Design review of a nanobody against a HicB family antitoxin

The target is a HicB family antitoxin from a type II toxin-antitoxin system, or possibly one domain of it.

Target sequence: MKKYKIYFRINEYLMINNYEEIKGDLDSRVIAGKDEDDAISKLRKSLERYMKGTETRTYDLEIGSVEER

Starting nanobody: QVQLQESGGGLVQAGGSLRLSCAASGHTARIYAMGWFRQAPGKEREFVGAIGWDSGITSYADSVKDRFTISRDNAKNTVYLEMNNLKPEDTAVYYCAAASGFASSFSSEGEYDYWGQGTQVTVSS

Co-folded model of the target and the binder:
């Protein structure tokens, strides 16, 4: 297992009128994985609870740079 | 690397319908959006529509807005373009594209890092 520092943003969409996009702040986490793709997949799973939608809100995850540590 | 494979193109009469598919494979964990673009003979490639990978939010070009629908099946890593009430002007090669990394717009061709080979749609009058 290798460690990867993954930079990401969680963008929010508000669907009250036409949808509005709110870009999330840049964030990062260190995730262990077999490779970069595995680490990103694990990150996605760990973020699922923060990305639960409602009738008026939904989310996308943007993955930025990934650094091996 | 992400590989994209379009299918479902063909010849259809005006007023008809087609459903295109785009299957994504490889390192798909980075994908945050999928887009459809098209290029008619002698014209520049133009935006058709896009869908957010997690959100399911869709965006469409004005010329197709009430006729085309984009949907996704994340279990199959596949997006669909349902085209209804087709017109001869819709004749083009249709490309699937995937965006990764940080982006400012779903409609900008330059935001898409991975592209399929295209599938021909021909609408006869």
């Amino acid at each position: 297992m290798k460690k990867y520092k993954i930079y990401f943003r969680i963008n929010e969409y508000l669907m009250i009128n036409n949808y509005e996009e709110i870009k999330g702040d840049l964030d990062s986490r260190v995730i262990a994985g077999k490779d970069e793709d595995d680490a990103i997949s694990k990150l996605r799973k760990s973020l699922e609870r923060y990305m639960k939608g409602t009738e008026t809100r939904t989310y996308d995850l943007e993955i930025g740079s990934v650094e091996e540590r | 690397q992400v590989q994209l494979q379009e299918s479902g193109g063909g010849l259809v009469q005006a007023g008809g319908s087609l459903r295109l598919s785009c299957a994504a494979s490889g390192h798909t964990a980075r994908i945050y959006a999928m887009g459809w673009f098209r290029q008619a003979p002698g014209k520049e490639r133009e935006f058709v529509g896009a869908i957010g990978w997690d959100s399911g939010i869709t965006s469409y070009a004005d010329s197709v807005k009430d006729r085309f629908t984009i949907s996704r099946d994340n279990a199959k890593n596949t997006v669909y373009l349902e085209m209804n009430n087709l017109k001869p002007e819709d004749t083009a090669v249709y490309y699937c594209a995937a965006a990764s990394g940080f982006a400012s717009s779903f409609s900008s061709e330059g935001e898409y890092d991975y592209w399929g080979q295209g599938t021909q749609v021909t609408v006869s009058s």

The site combines a helix, carrying E36, D37, I40 and R44, with a sheet whose strand from T58 to G64 presents the acidic D60 and E62. The nanobody's CDR1 lies mainly against the helix, while CDR2 and CDR3 meet the sheet. Numbering is sequential along each chain and follows no antibody scheme. All structures and changes in binding described here are predictions, and none has been measured. Each step makes substitutions in the nanobody and is compared with the template, the best design up to that point.

The first step, R30Y in CDR1, is predicted to be severely damaging. In the template, R30 forms a salt bridge with the target's E36, rests on I40 and hydrogen bonds to the backbone of G64. The variant cannot be placed reliably, probably because tyrosine lacks the charge and flexible reach needed to link helix and strand.

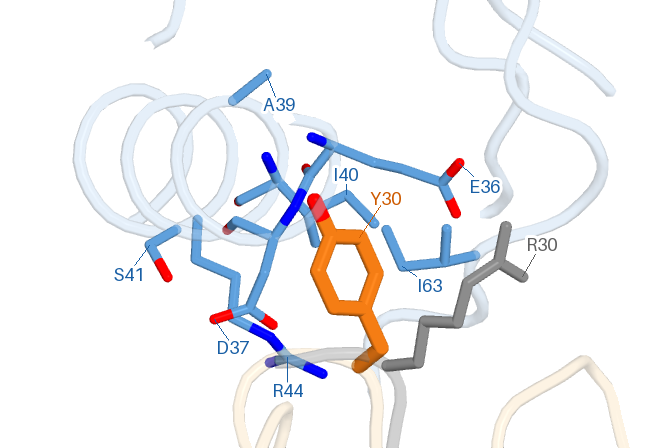
R30Y, laid onto the earlier pose near the target's E36, I40 and I63, with the old side chain gray, the new one orange and target residues blue. The close-ups each come from a single predicted structure, whose polar contacts are dashed; the text follows the consensus of the predictions, so the two can differ.

Y32N, also in CDR1, is predicted to be tolerated, and the template stays as it is. Asparagine keeps the tyrosine's contact with the target's E62 and adds a hydrogen bond to the I63 backbone. Binder residues A29, I31 and S55 each lose a backbone hydrogen bond, so gains and losses may cancel.

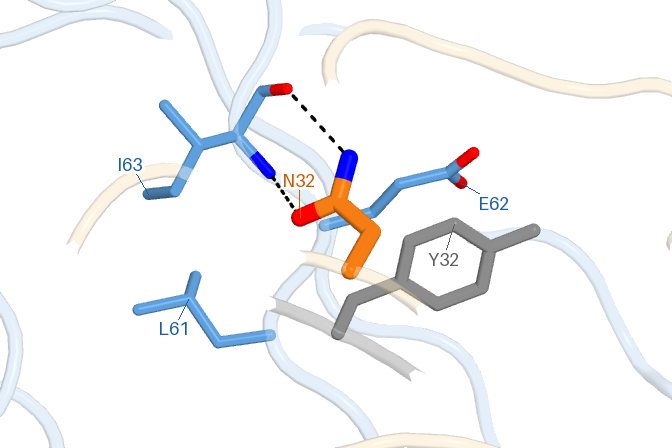
Y32N beside the target's L61, E62 and I63.

W53R in CDR2 comes out ahead in the prediction and becomes the template. Tryptophan only grazes the target's R44 and D60, whereas arginine lies against R44 despite their like charges. The binder's A29 also gains contact with D37, and R30 with I63. Arginines can stack, and nearby acidic groups may offset the repulsion, though the benefit could equally come from a better seated CDR1.

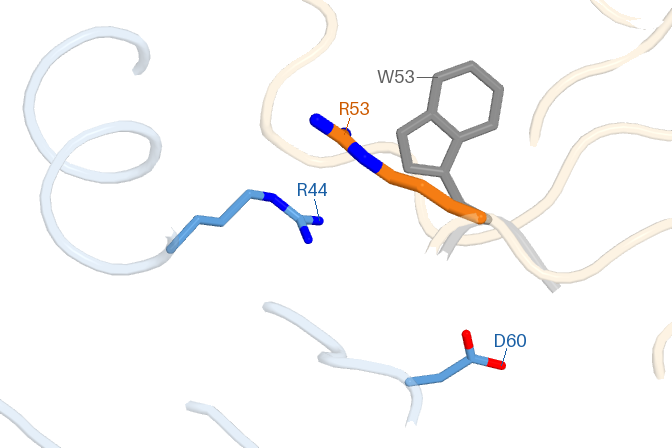
W53R with the target's R44 and D60.

A103L in CDR3 comes out behind in the prediction. The residue keeps its backbone hydrogen bond to the target's K23 and adds one to E62, while the binder's Y32 gains contacts with N11, Y13 and D60. These gains do not explain the setback, although the larger side chain finds no packing of its own.

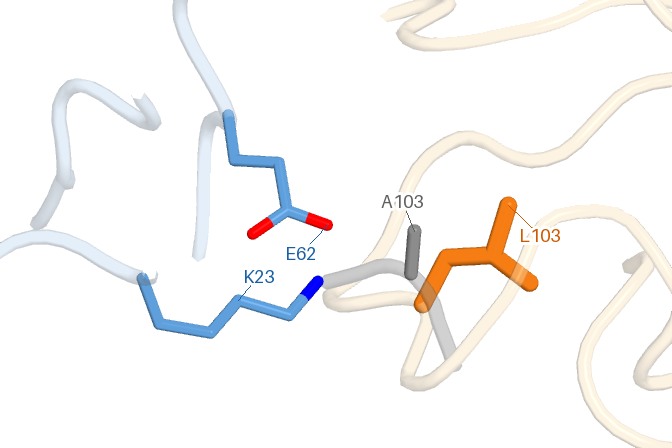
A103L near the target's K23 and E62.

The next step combines H27K, I57L and F102Y, one in each CDR, and is predicted to be strongly advantageous. All three are carried forward. K27 keeps the histidine's contact with the target's D37 and adds a salt bridge to D35, which suits the acidic start of the helix. L57 still touches Y13, M15 and Y19 but leaves T58.

The largest rearrangement is at binder position 102. Phenylalanine lies among the target's F8, R9, L26 and E62 to G64, whereas tyrosine rests on E21 and E62 and hydrogen bonds to E21. The binder's Y32 also engages Y13, D60 and L61, while A103 lets go of K23. No single substitution can be credited with the gain.

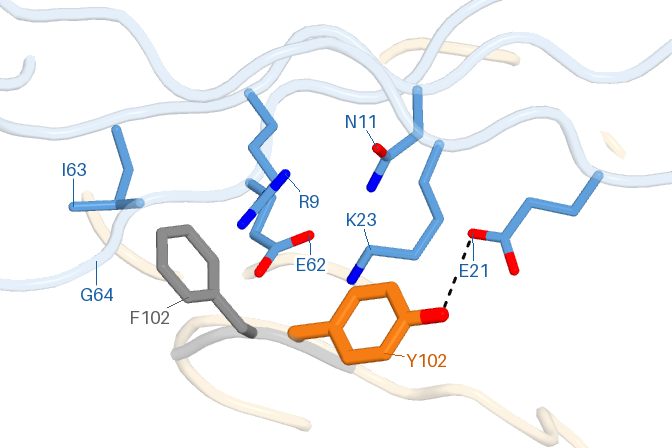
F102Y among the target's R9, E21, K23 and E62 to G64.

Together, R53K, S55N and Y102F come out far behind in the prediction. K53 stays near the positive charge of the target's R44 but no longer packs against it. S55 in CDR2 hydrogen bonds through its backbone to T58, Y59 and D60, and through its side chain to D60, while asparagine keeps only a contact with T58. F102 has no hydroxyl for E21. Any of these losses could contribute.

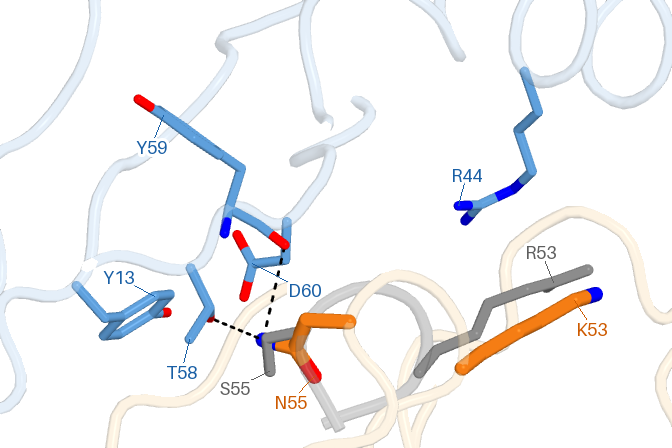
S55N and R53K with the target's R44, T58, Y59 and D60.

A large predicted loss follows from G26D, K27G and D54R, and the variant has no dependable placement. D26 puts an acid near the target's D37, G27 removes the salt bridge to D35, and R54 replaces a salt-bridge partner of R44 with a like charge. Each looks unfavorable, but their effects cannot be separated.

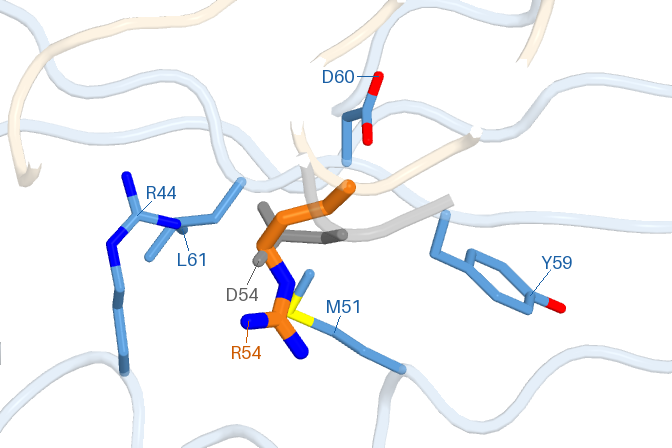
D54R near the target's R44, M51, D60 and L61.

I31Y in CDR1 is predicted to be highly damaging. Isoleucine makes only slight contact with the target's R44, yet with tyrosine the binding pose becomes uncertain. The ring may crowd the helix or distort the loop, so a lightly engaged position need not have room to spare.

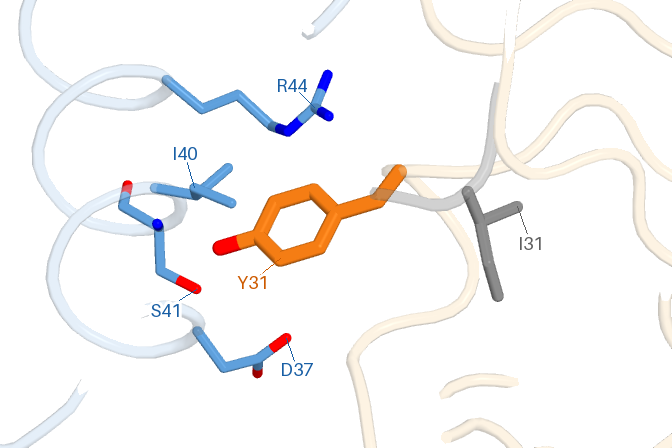
I31Y, laid onto the earlier pose beside the target's D37, I40, S41 and R44.

S55L falls far behind the template in the prediction, and no trustworthy complex emerges. Leucine cannot make serine's side-chain hydrogen bond to the target's D60, and its bulk probably keeps the CDR2 backbone from pairing with T58 to D60.

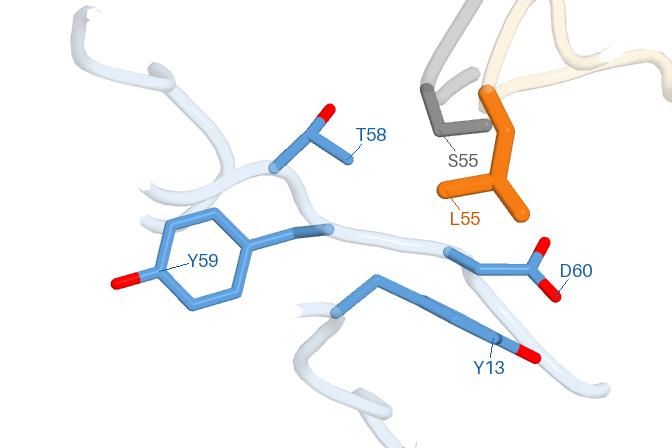
S55L with the target's Y13, T58, Y59 and D60.

Y32F comes out level in the prediction and is not adopted. The hydrogen bonds that Y32 now makes to the target's N11 and Y13 disappear, while the ring stays against D60, L61 and E62. The hydroxyl seems dispensable, and the earlier result with asparagine suggests some freedom in the ring as well.

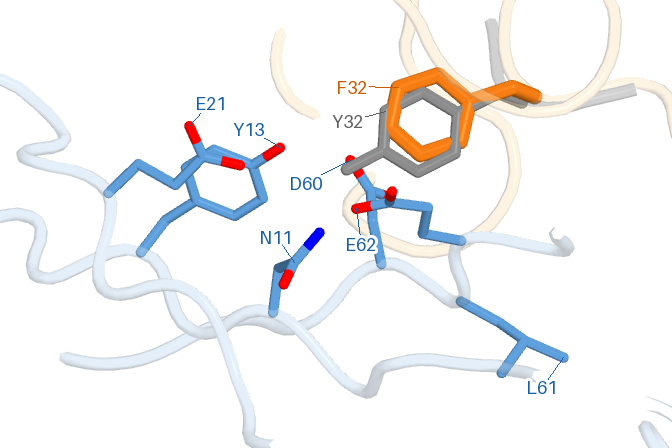
Y32F with the target's N11, Y13 and D60 to E62.

The combination of A29S, Y102F and F106W is predicted to be very damaging. S29 trades alanine's backbone hydrogen bond to the target's D37 for a side-chain one, and the neighboring T28 loses its own backbone bond to D37. F102 abandons E21 and returns toward F8, R9 and L26. W106 in CDR3, like the phenylalanine it replaces, only brushes Y13 and D60. The loosened CDR1 and the shifted CDR3 are both plausible causes.

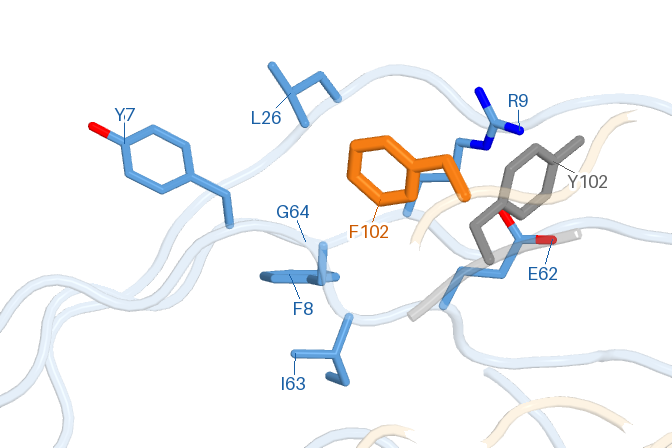
Y102F, with the old binder laid onto the new pose, near the target's F8, R9, L26 and E62.

Y102N comes out far behind in the prediction. Asparagine still touches the target's E62 but loses both the packing and the hydrogen bond with E21, and the binder's L57 leaves M15. This single substitution shows that the tyrosine matters in this template, probably because its ring both covers surface and carries the hydroxyl out to E21.

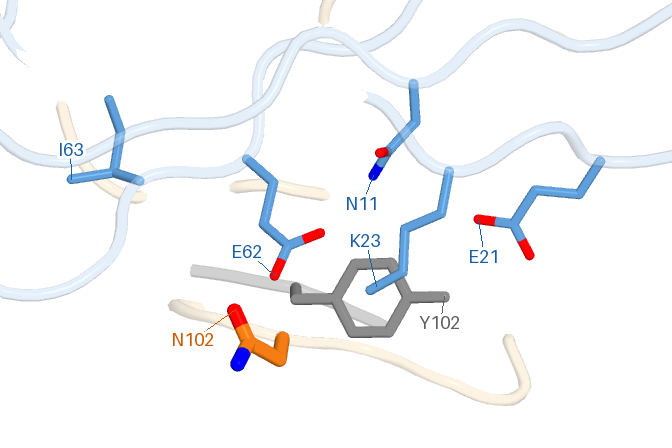
Y102N near the target's E21, K23 and E62.

For R53K, S55E and Y102F together, the prediction is severe damage, with no settled pose. Glutamate brings bulk and negative charge to a position beside the target's D60. The other two substitutions also put the packing on R44 and the bond to E21 at stake, so the blame cannot be assigned.

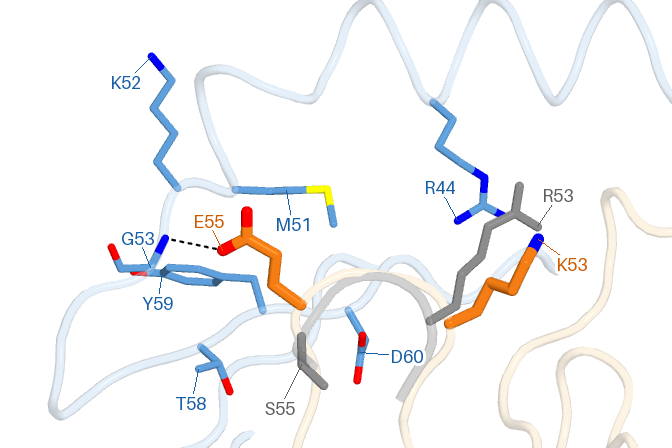
S55E and R53K near the target's R44, T58, Y59 and D60.

S55R is predicted to be strongly damaging. Arginine gains a salt bridge with the target's D60, a hydrogen bond to Y19 and contact with Y13, but all of serine's backbone hydrogen bonds vanish. The binder's D54 also loses its backbone bond to D60, and Y32 lifts off L61 and E62. As with leucine, size is the likely problem, and a complementary charge does not make up for it.

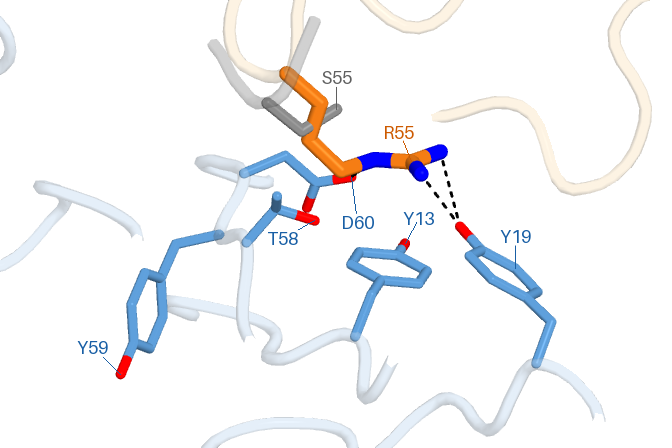
S55R with the target's Y13, Y19, T58, Y59 and D60.

D54S in CDR2 is predicted to be advantageous and enters the template. Aspartate forms a salt bridge with the target's R44, touches M51 and hydrogen bonds to the L61 backbone, but it also sits close to the negative D60. Serine keeps only the backbone hydrogen bond to D60, and the binder's R53 gains another to the same residue. Relief from charge repulsion and a closer backbone fit may outweigh the lost contacts.

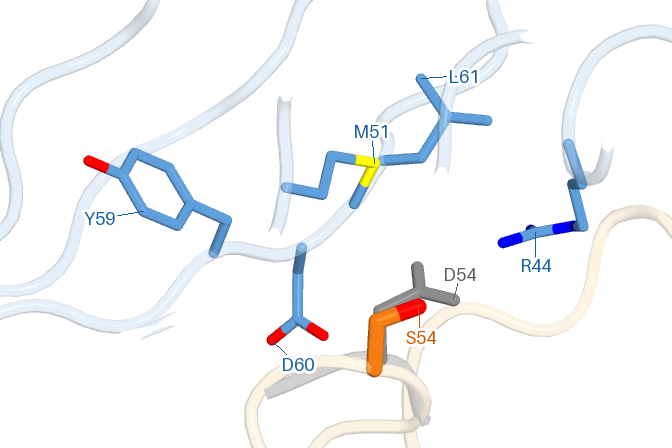
D54S with the target's R44, M51, D60 and L61.

T28F in CDR1 comes out far behind in the prediction. The backbone hydrogen bond to the target's D37 survives, and the ring finds no new partner. In CDR2, R53 loses its backbone bond to D60 while S54 gains some packing there. These small shifts do not readily explain so large a loss.

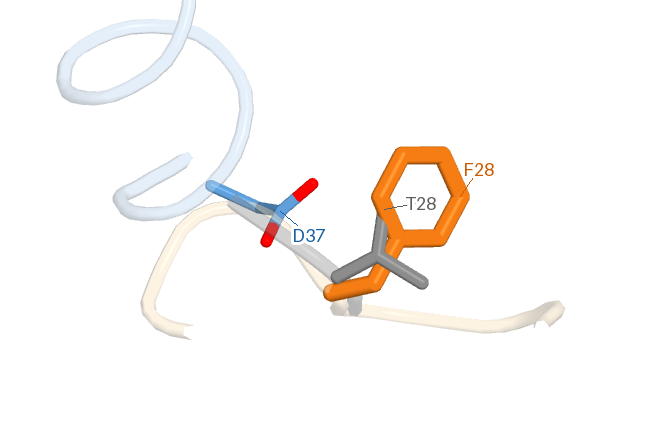
T28F beside the target's D37.

The best design overall carries H27K, W53R, D54S, I57L and F102Y. It is predicted to bind far better than the starting nanobody, and its modelled interface is confident. In this model K27 still touches the target's D37, but the salt bridge to D35 is absent.

Final nanobody: QVQLQESGGGLVQAGGSLRLSCAASGKTARIYAMGWFRQAPGKEREFVGAIGRSSGLTSYADSVKDRFTISRDNAKNTVYLEMNNLKPEDTAVYYCAAASGYASSFSSEGEYDYWGQGTQVTVSS

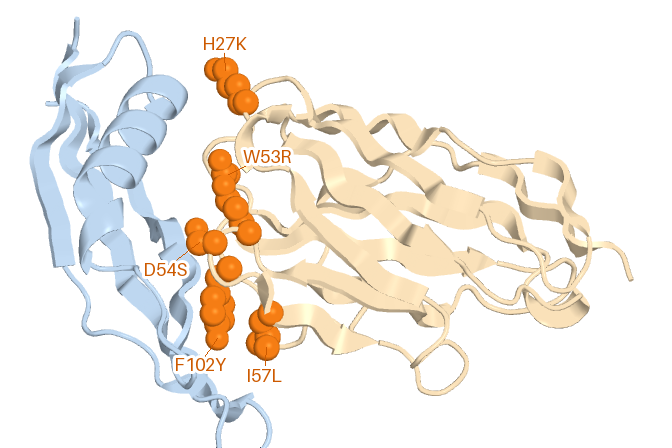
The whole final complex, with the target pale blue, the binder pale orange and the side chains that differ from the start as orange spheres.

The predictions favor a binder that brings its backbone close to both helix and strand. On the helix, binder residues 28, 29 and 31 hydrogen bond through their backbones to the target's D37 and R44, while R30 supplies a long, positive side chain for E36. On the strand, the favored CDR2 has arginine at 53 against the target's R44, a small neutral residue at 54, and serine at 55 pairing with T58 to D60. In CDR3, G101 pairs with the I63 backbone, and tyrosine at 102 reaches E21 and E62.

Binder position 32 accepts some variety, and K27 and L57 belong to the favored design without their own contributions being known. The predictions argue against aromatic rings at 28, 30 and 31, an acid at 54, a larger residue at 55, a short polar one at 102 and leucine at 103. Around the target's D60 especially, they favor preserving backbone hydrogen bonds over adding a salt bridge.